An arginine in a helix of the target, a glycerophosphoryl diester phosphodiesterase from Rhodospirillales, lay where acidic and aromatic side chains of a 72-residue minibinder converged. All structures described here were modelled, and every effect on binding is a prediction rather than a measurement.

Target sequence: MAPPPFVIGHRGACGQAPENTLGSIRKAATLGLRWVEFDAMLSADDTIILFHDDKLDRITGTKGLTAETSFEALRLLDAGGRFSSRYAGEQIPSLMQAFALLDNLGLGAVVEIKPSQGRGSETGARVAAAVRDHWPATLPQPIISSFNEDGLAQARDLAPHIPRALNLYKNLDGWLDKLNEFDCLALHCKENLVDQAAVETVLRAGYAMRCFTVNDPVRASELKSWGVASVFTDFPDRLDGLL

Starting binder sequence: VDDDDDLDSDEREFQREEYYQDFALYYLARRLELEEEGASPEELAEDDEELMSNFRDQFTEDELREMLRALQ

Predicted structure:
Amino acid sequence: MAPPPFVIGHRGACGQAPENTLGSIRKAATLGLRWVEFDAMLSADDTIILFHDDKLDRITGTKGLTAETSFEALRLLDAGGRFSSRYAGEQIPSLMQAFALLDNLGLGAVVEIKPSQGRGSETGARVAAAVRDHWPATLPQPIISSFNEDGLAQARDLAPHIPRALNLYKNLDGWLDKLNEFDCLALHCKENLVDQAAVETVLRAGYAMRCFTVNDPVRASELKSWGVASVFTDFPDRLDGLL
Amino acid sequence: VDDDDDLDSDEREFQREEYYQDFALYYLARRLELEEEGASPEELAEDDEELMSNFRDQFTEDELREMLRALQ
């Protein structure tokens, strides 16, 4: 099975299309990406959707909480017009819509479990089951990632064959024990936590390291030279020589 | 659970960095489209106000105007 590529598009290609939309995933493919990352949350009626925030307003201009809004209502919102009028009418997609598009485009993915507050276990369980049961068999195996340890525990238990990664953004304290606890294959961390010694230590322990969010090609090249397996970027076009 | 009590300074700074990057991304995408369509200076200014209003939950008015000036 081919490993994930060095450059992975963050929330699709969110520098050039609205984040966490089918339009952003299509943009990523047009830019030559082979993998994307996106966030998976639950609606009020437990539909898995692509979305990042607890609140609806940044993306849609609508007041409200994502976890308190049904998928039928979410589909009526405009998830692209605030990004630019070129994307007016872009909808919040379901995870299943995203899987169908990835299959059509031949794209792999990092699926991030992004729970609303207090819903870590529930979100992890539903996302893991959906990946286990519905990930397109024609695509390379995905990675499930999360900052949320309850969600990772559910993914470990319900989809043990699907690779997992732990996300860290504050510091790397306890990374090895946590990777072992959740049976992860990789550590995904904020790029400013990472120096060459950290990469060497993680690789020597037998794990892959990926970094977010890396938009500077000089920094991306440095991380690659240390053995970082992938970077997540908003601007794949800035990293064209590293695709 | 009280969401404000769960945030620490590193988490707040990480969130603000993400929102600032979004503001910059949206500004550039919107400006490119409006200029391609021949938008007047008045239309560009109206769009700047709309963009700032979209981020008022994350930034103060003074911060938004400074962020906008930095991109222009």

That arginine, R58, formed a salt bridge with binder D22 and lay against binder Y19 and F55. The binder's first helix supplied most of the interface, from F14 against target Y169 and F212 to E33 at the target's S84–R86 loop.

The first candidate carried E17D, shortening a first-helix glutamate that paired with target K190. Predicted binding was essentially unchanged, and the swap was not kept. The aspartate found no stable partner, suggesting that this salt bridge was dispensable in the starting binder.

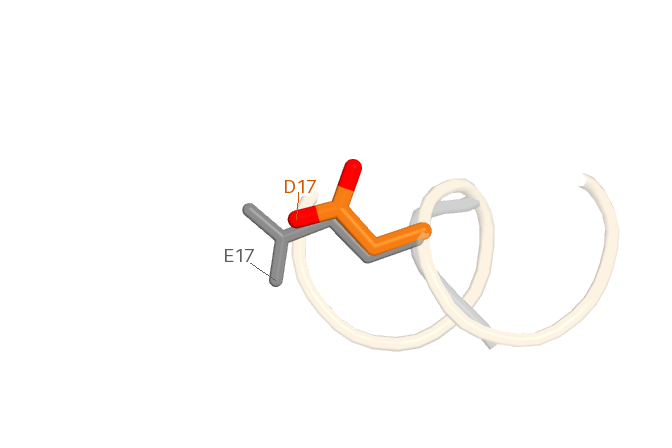
E17D, with the old binder overlaid on the new pose, the old side chain gray and the new one orange; target residues, blue elsewhere, are too distant to appear. Throughout, dashed lines are the polar contacts of just the one model drawn; some don't hold up in repeat predictions, and the text doesn't count them.

Q21R and L25N were introduced together in the first helix, where Q21 had no lasting contact and L25 rested on target F235. The modelled interaction became much stronger, and this candidate became the working design. R21 lay against target T213, while N25 touched target G15 and F235 and hydrogen-bonded to target D234. Polar side chains may suit this partly polar surface, although neither swap was tested alone.

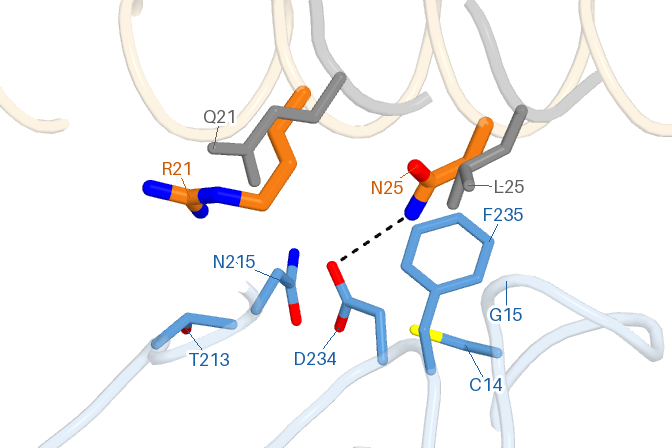
Q21R and L25N with target G15, T213, D234 and F235.

D22W replaced a first-helix aspartate that bridged target R11 and R58 while sitting near the acidic target E19. Predicted binding was sharply reduced. The tryptophan lay against target R11, H52 and R58, and binder F55 lost contact with R58. A bulky neutral ring probably could not substitute for a negative charge between the arginines.

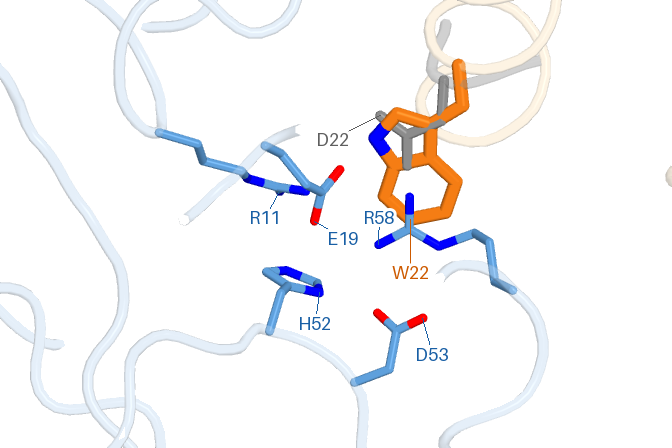
D22W with target R11, E19, H52 and R58.

E17I put a branched hydrophobic residue in place of the glutamate paired with target K190. The swap was predicted to be very harmful. I17 made no persistent contact, binder F14 lost its packing against target F147 and K190, and binder R21 left target T213. Since aspartate had earlier given up the same salt bridge harmlessly, the disturbed neighbors or the loss of polarity seemed a likelier cause than the missing bridge alone.

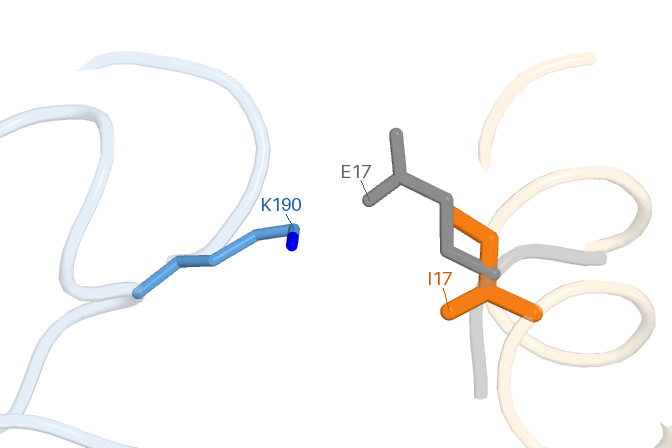
E17I with target K190.

One position along the helix, E18D shortened the acid that paired with target R11. The modelled interaction became weaker. D18 still formed the salt bridge, so the contacts offered no clear explanation; glutamate may simply have reached the arginine with better geometry.

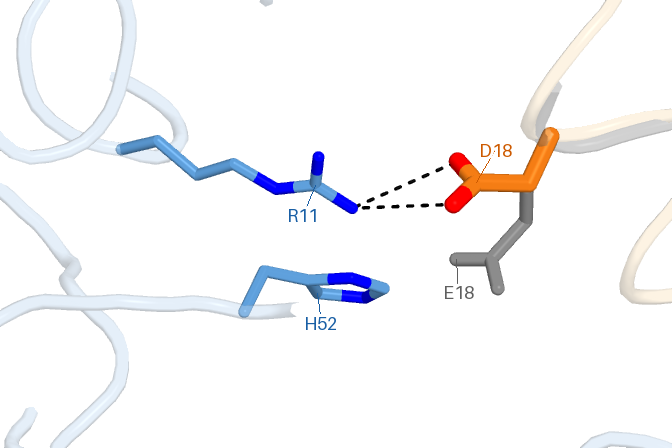
E18D with target R11 and H52.

The next candidate combined R21L and E33Q. Binder R21 had touched target T213, and E33 had hydrogen-bonded to target S84 and S85 and to the backbone of S85 and R86. Predicted binding was greatly reduced. L21 had no stable partner, whereas Q33 preserved most of the loop's hydrogen bonds. The loss of either charged side chain could have been responsible.

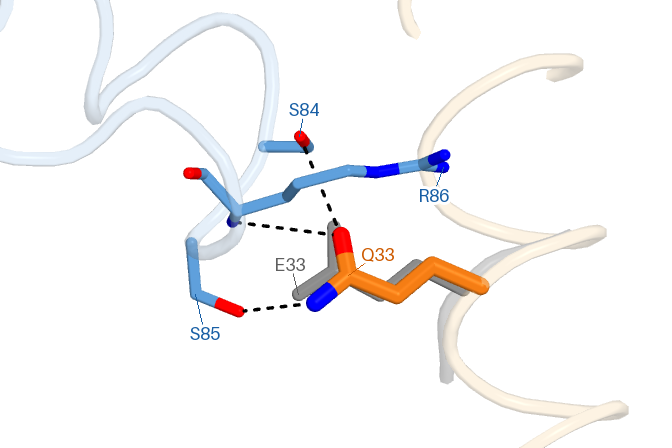
E33Q with target S84, S85 and R86.

E33N altered that same loop-binding glutamate on its own. The modelled interaction was much weaker. The asparagine could not be placed reliably, leaving its contacts unknown. A shorter, neutral side chain would plausibly be less able to reach the serine hydroxyls and backbone amides.

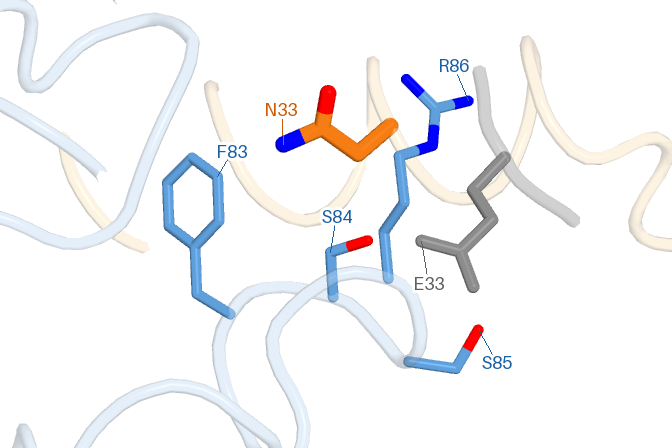
E33N with target F83, S84, S85 and R86.

L28R introduced a charge where a first-helix leucine had rested on target F235. Predicted binding was improved, and the swap joined the working design. R28 sat near target R238, a pairing of like charges that did not explain the gain. One possibility is that arginine offered a long aliphatic stem while tolerating solvent better than leucine.

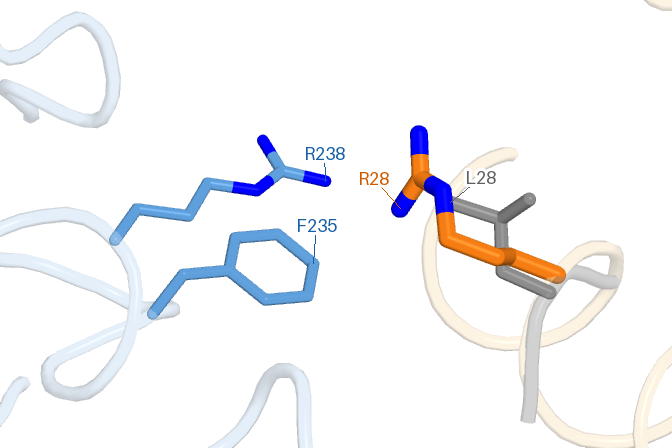
L28R with target F235 and R238.

R21Y and R30Q replaced two first-helix arginines, the former touching target T213 and the latter hydrogen-bonded to the backbone of target R82. Together they were predicted to be strongly harmful. Q30 retained the backbone bond, but Y21 only grazed target N215 and D234. This pointed toward position 21, as the earlier leucine candidate had, without isolating it.

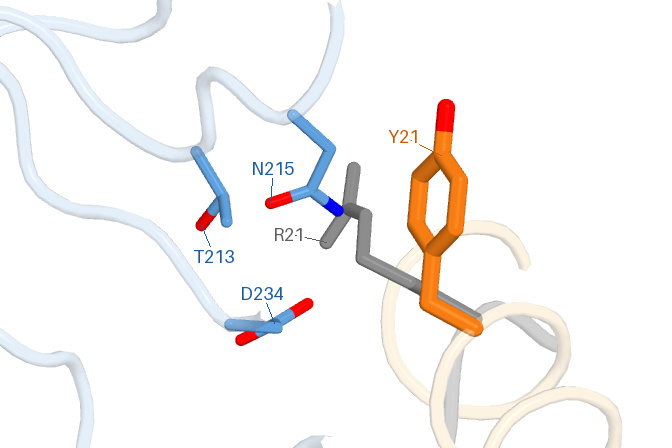
R21Y with target T213, N215 and D234.

In the second helix, N54T changed an asparagine that lay against target R82 and hydrogen-bonded to it. Predicted binding was about the same, and the working design kept N54. Threonine maintained both interactions and also touched target R58, while binder E11 lost contact with target Y169. Either small polar residue apparently served here.

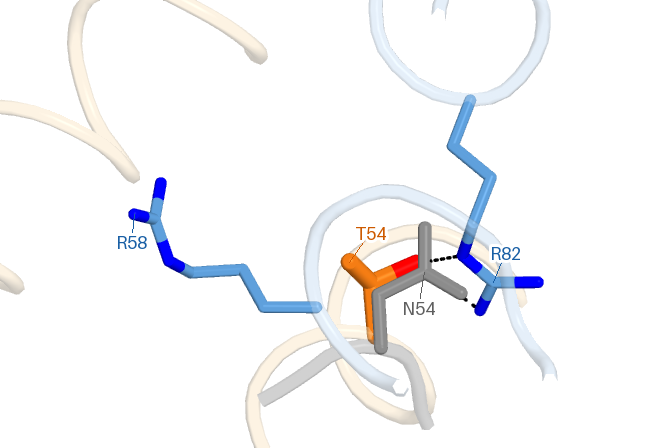
N54T with target R58 and R82.

N54D was then paired with D57E, also in the second helix. Binder N54 had engaged target R82, and binder D57 had bridged to target K55 while lying against the target's own D57. The pair was predicted to be harmless but offered no advantage, and was not retained. D54 formed a salt bridge with target R82, and E57 switched to target K63. Such ion pairs may have added little because water competes well for surface charges.

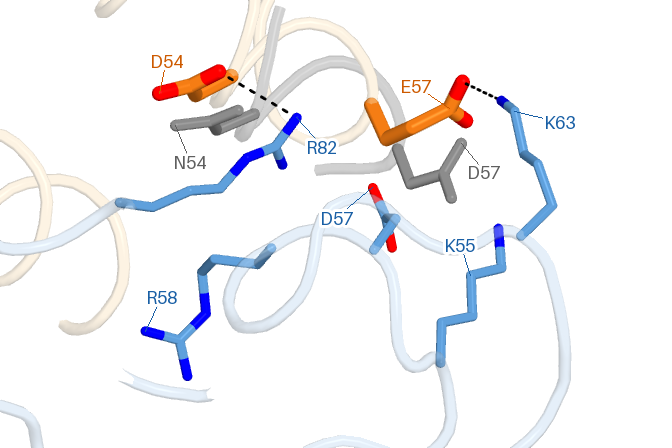
N54D and D57E with target K55, D57, K63 and R82.

D22H placed histidine at the aspartate that linked target R11 and R58. The modelled interaction weakened. H22 touched and hydrogen-bonded to target R58, but both salt bridges were gone, and binder Y19 lost its hold on target D53. As with tryptophan, the result suggested that these arginines favored a carboxylate.

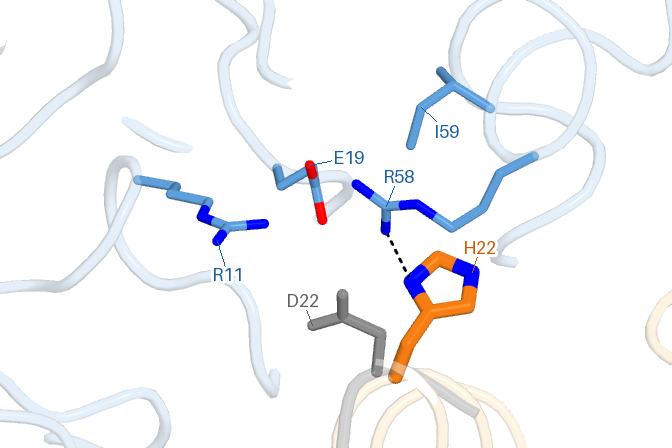
D22H with target R11, E19, R58 and I59.

Near the binder's amino terminus, D6S replaced an aspartate that only brushed target K170. Predicted binding was effectively unchanged, so D6 stayed. The serine made no lasting contact, consistent with a position at the margin of the interface.

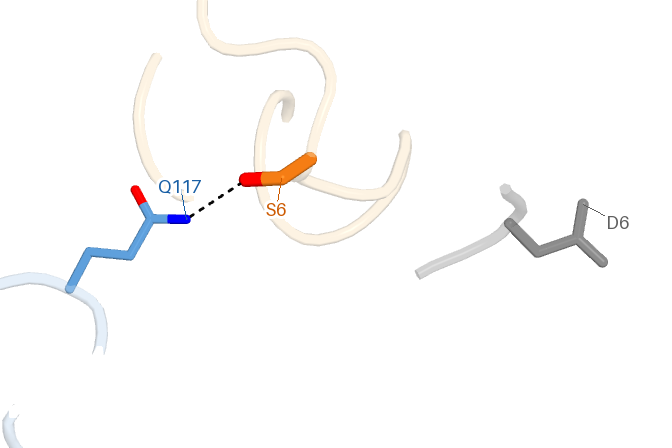
D6S with target Q117, the old binder overlaid on the new pose.

Y19K exchanged a first-helix tyrosine that lay against target D53 and R58 and hydrogen-bonded to the former. This swap was predicted to be harmful. Despite the nearby acid, lysine found no stable partner, and binder F55 also lost contact with target R58. The ring probably provided a surface for that arginine, which a flexible positive side chain could not.

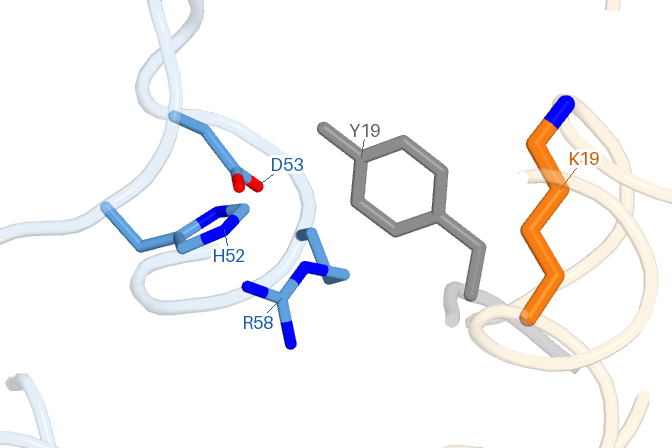
Y19K with target H52, D53 and R58.

Another candidate carried R28F and D57R. Binder R28 had been near target R238, and binder D57 had paired with target K55. Predicted binding was severely reduced. F28 scarcely reached target R238, while R57 gained a salt bridge to target D57 but approached the positive target K63. Binder D10 and Y19 also lost their links to target K170 and D53, respectively. These losses may have outweighed the new bridge, though the effects of the two swaps could not be separated.

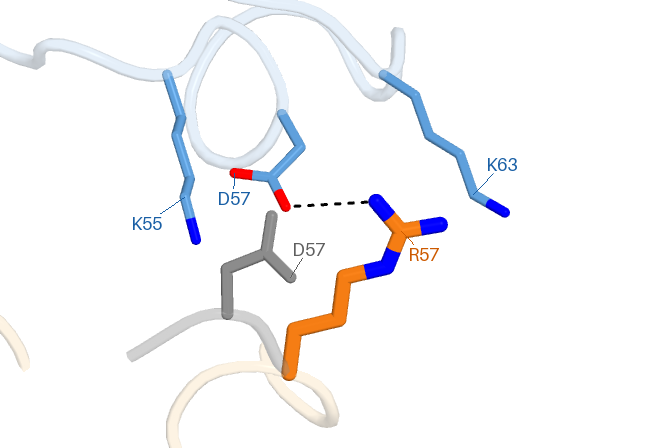
Binder D57R with target K55, D57 and K63.

Y26W enlarged a first-helix aromatic residue that rested against target R82 and F83. The modelled interaction became stronger, and the swap entered the working design. W26 kept both contacts and also reached target I59, suggesting that the larger ring covered this partly hydrophobic patch more fully.

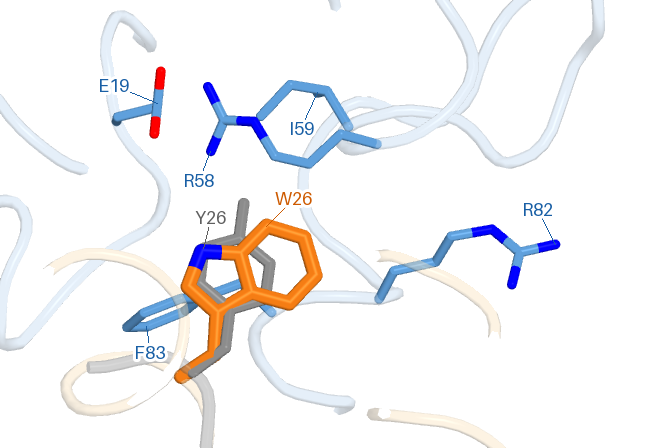
Y26W with target R58, I59, R82 and F83.

The best design overall carried Q21R, L25N, Y26W and L28R. Its predicted binding was greatly improved over that of the starting binder, and its interface was modelled with confidence.

Final binder sequence: VDDDDDLDSDEREFQREEYYRDFANWYRARRLELEEEGASPEELAEDDEELMSNFRDQFTEDELREMLRALQ

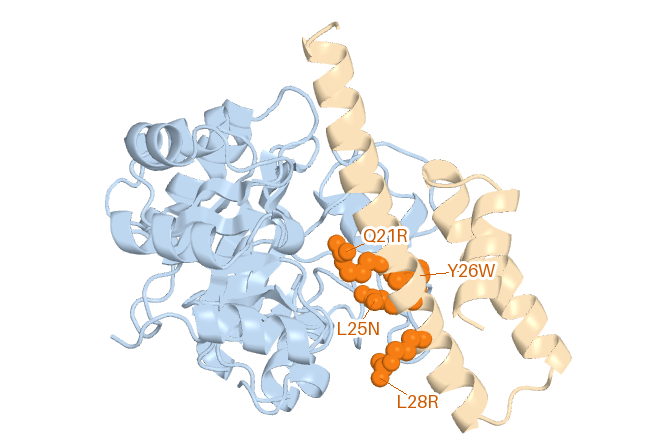
The final complex, with the target pale blue, the binder pale orange and side chains that differ from the start shown as orange spheres.

Taken together, the predictions favored a first helix presenting acids of the appropriate length: D22 between target R11 and R58, E18 at target R11, and E33 at the target's S84–R86 loop. They favored aromatic residues alongside these, with Y19 against target D53 and R58 and W26 across target I59, R82 and F83. Binder F14 also packed broadly but was never varied. R21 and N25 were favored as a pair near target T213 and D234, and arginine was preferred to leucine at binder position 28. Binder positions 6, 17, 54 and 57 tolerated conservative polar swaps. The predictions argued against replacing the acid at 22 with a ring, shortening the side chain at 18 or 33, or placing isoleucine at 17 or lysine at 19. With less certainty, because the evidence came only from paired swaps, they also disfavored removing R21 or reversing the charge at binder position 57.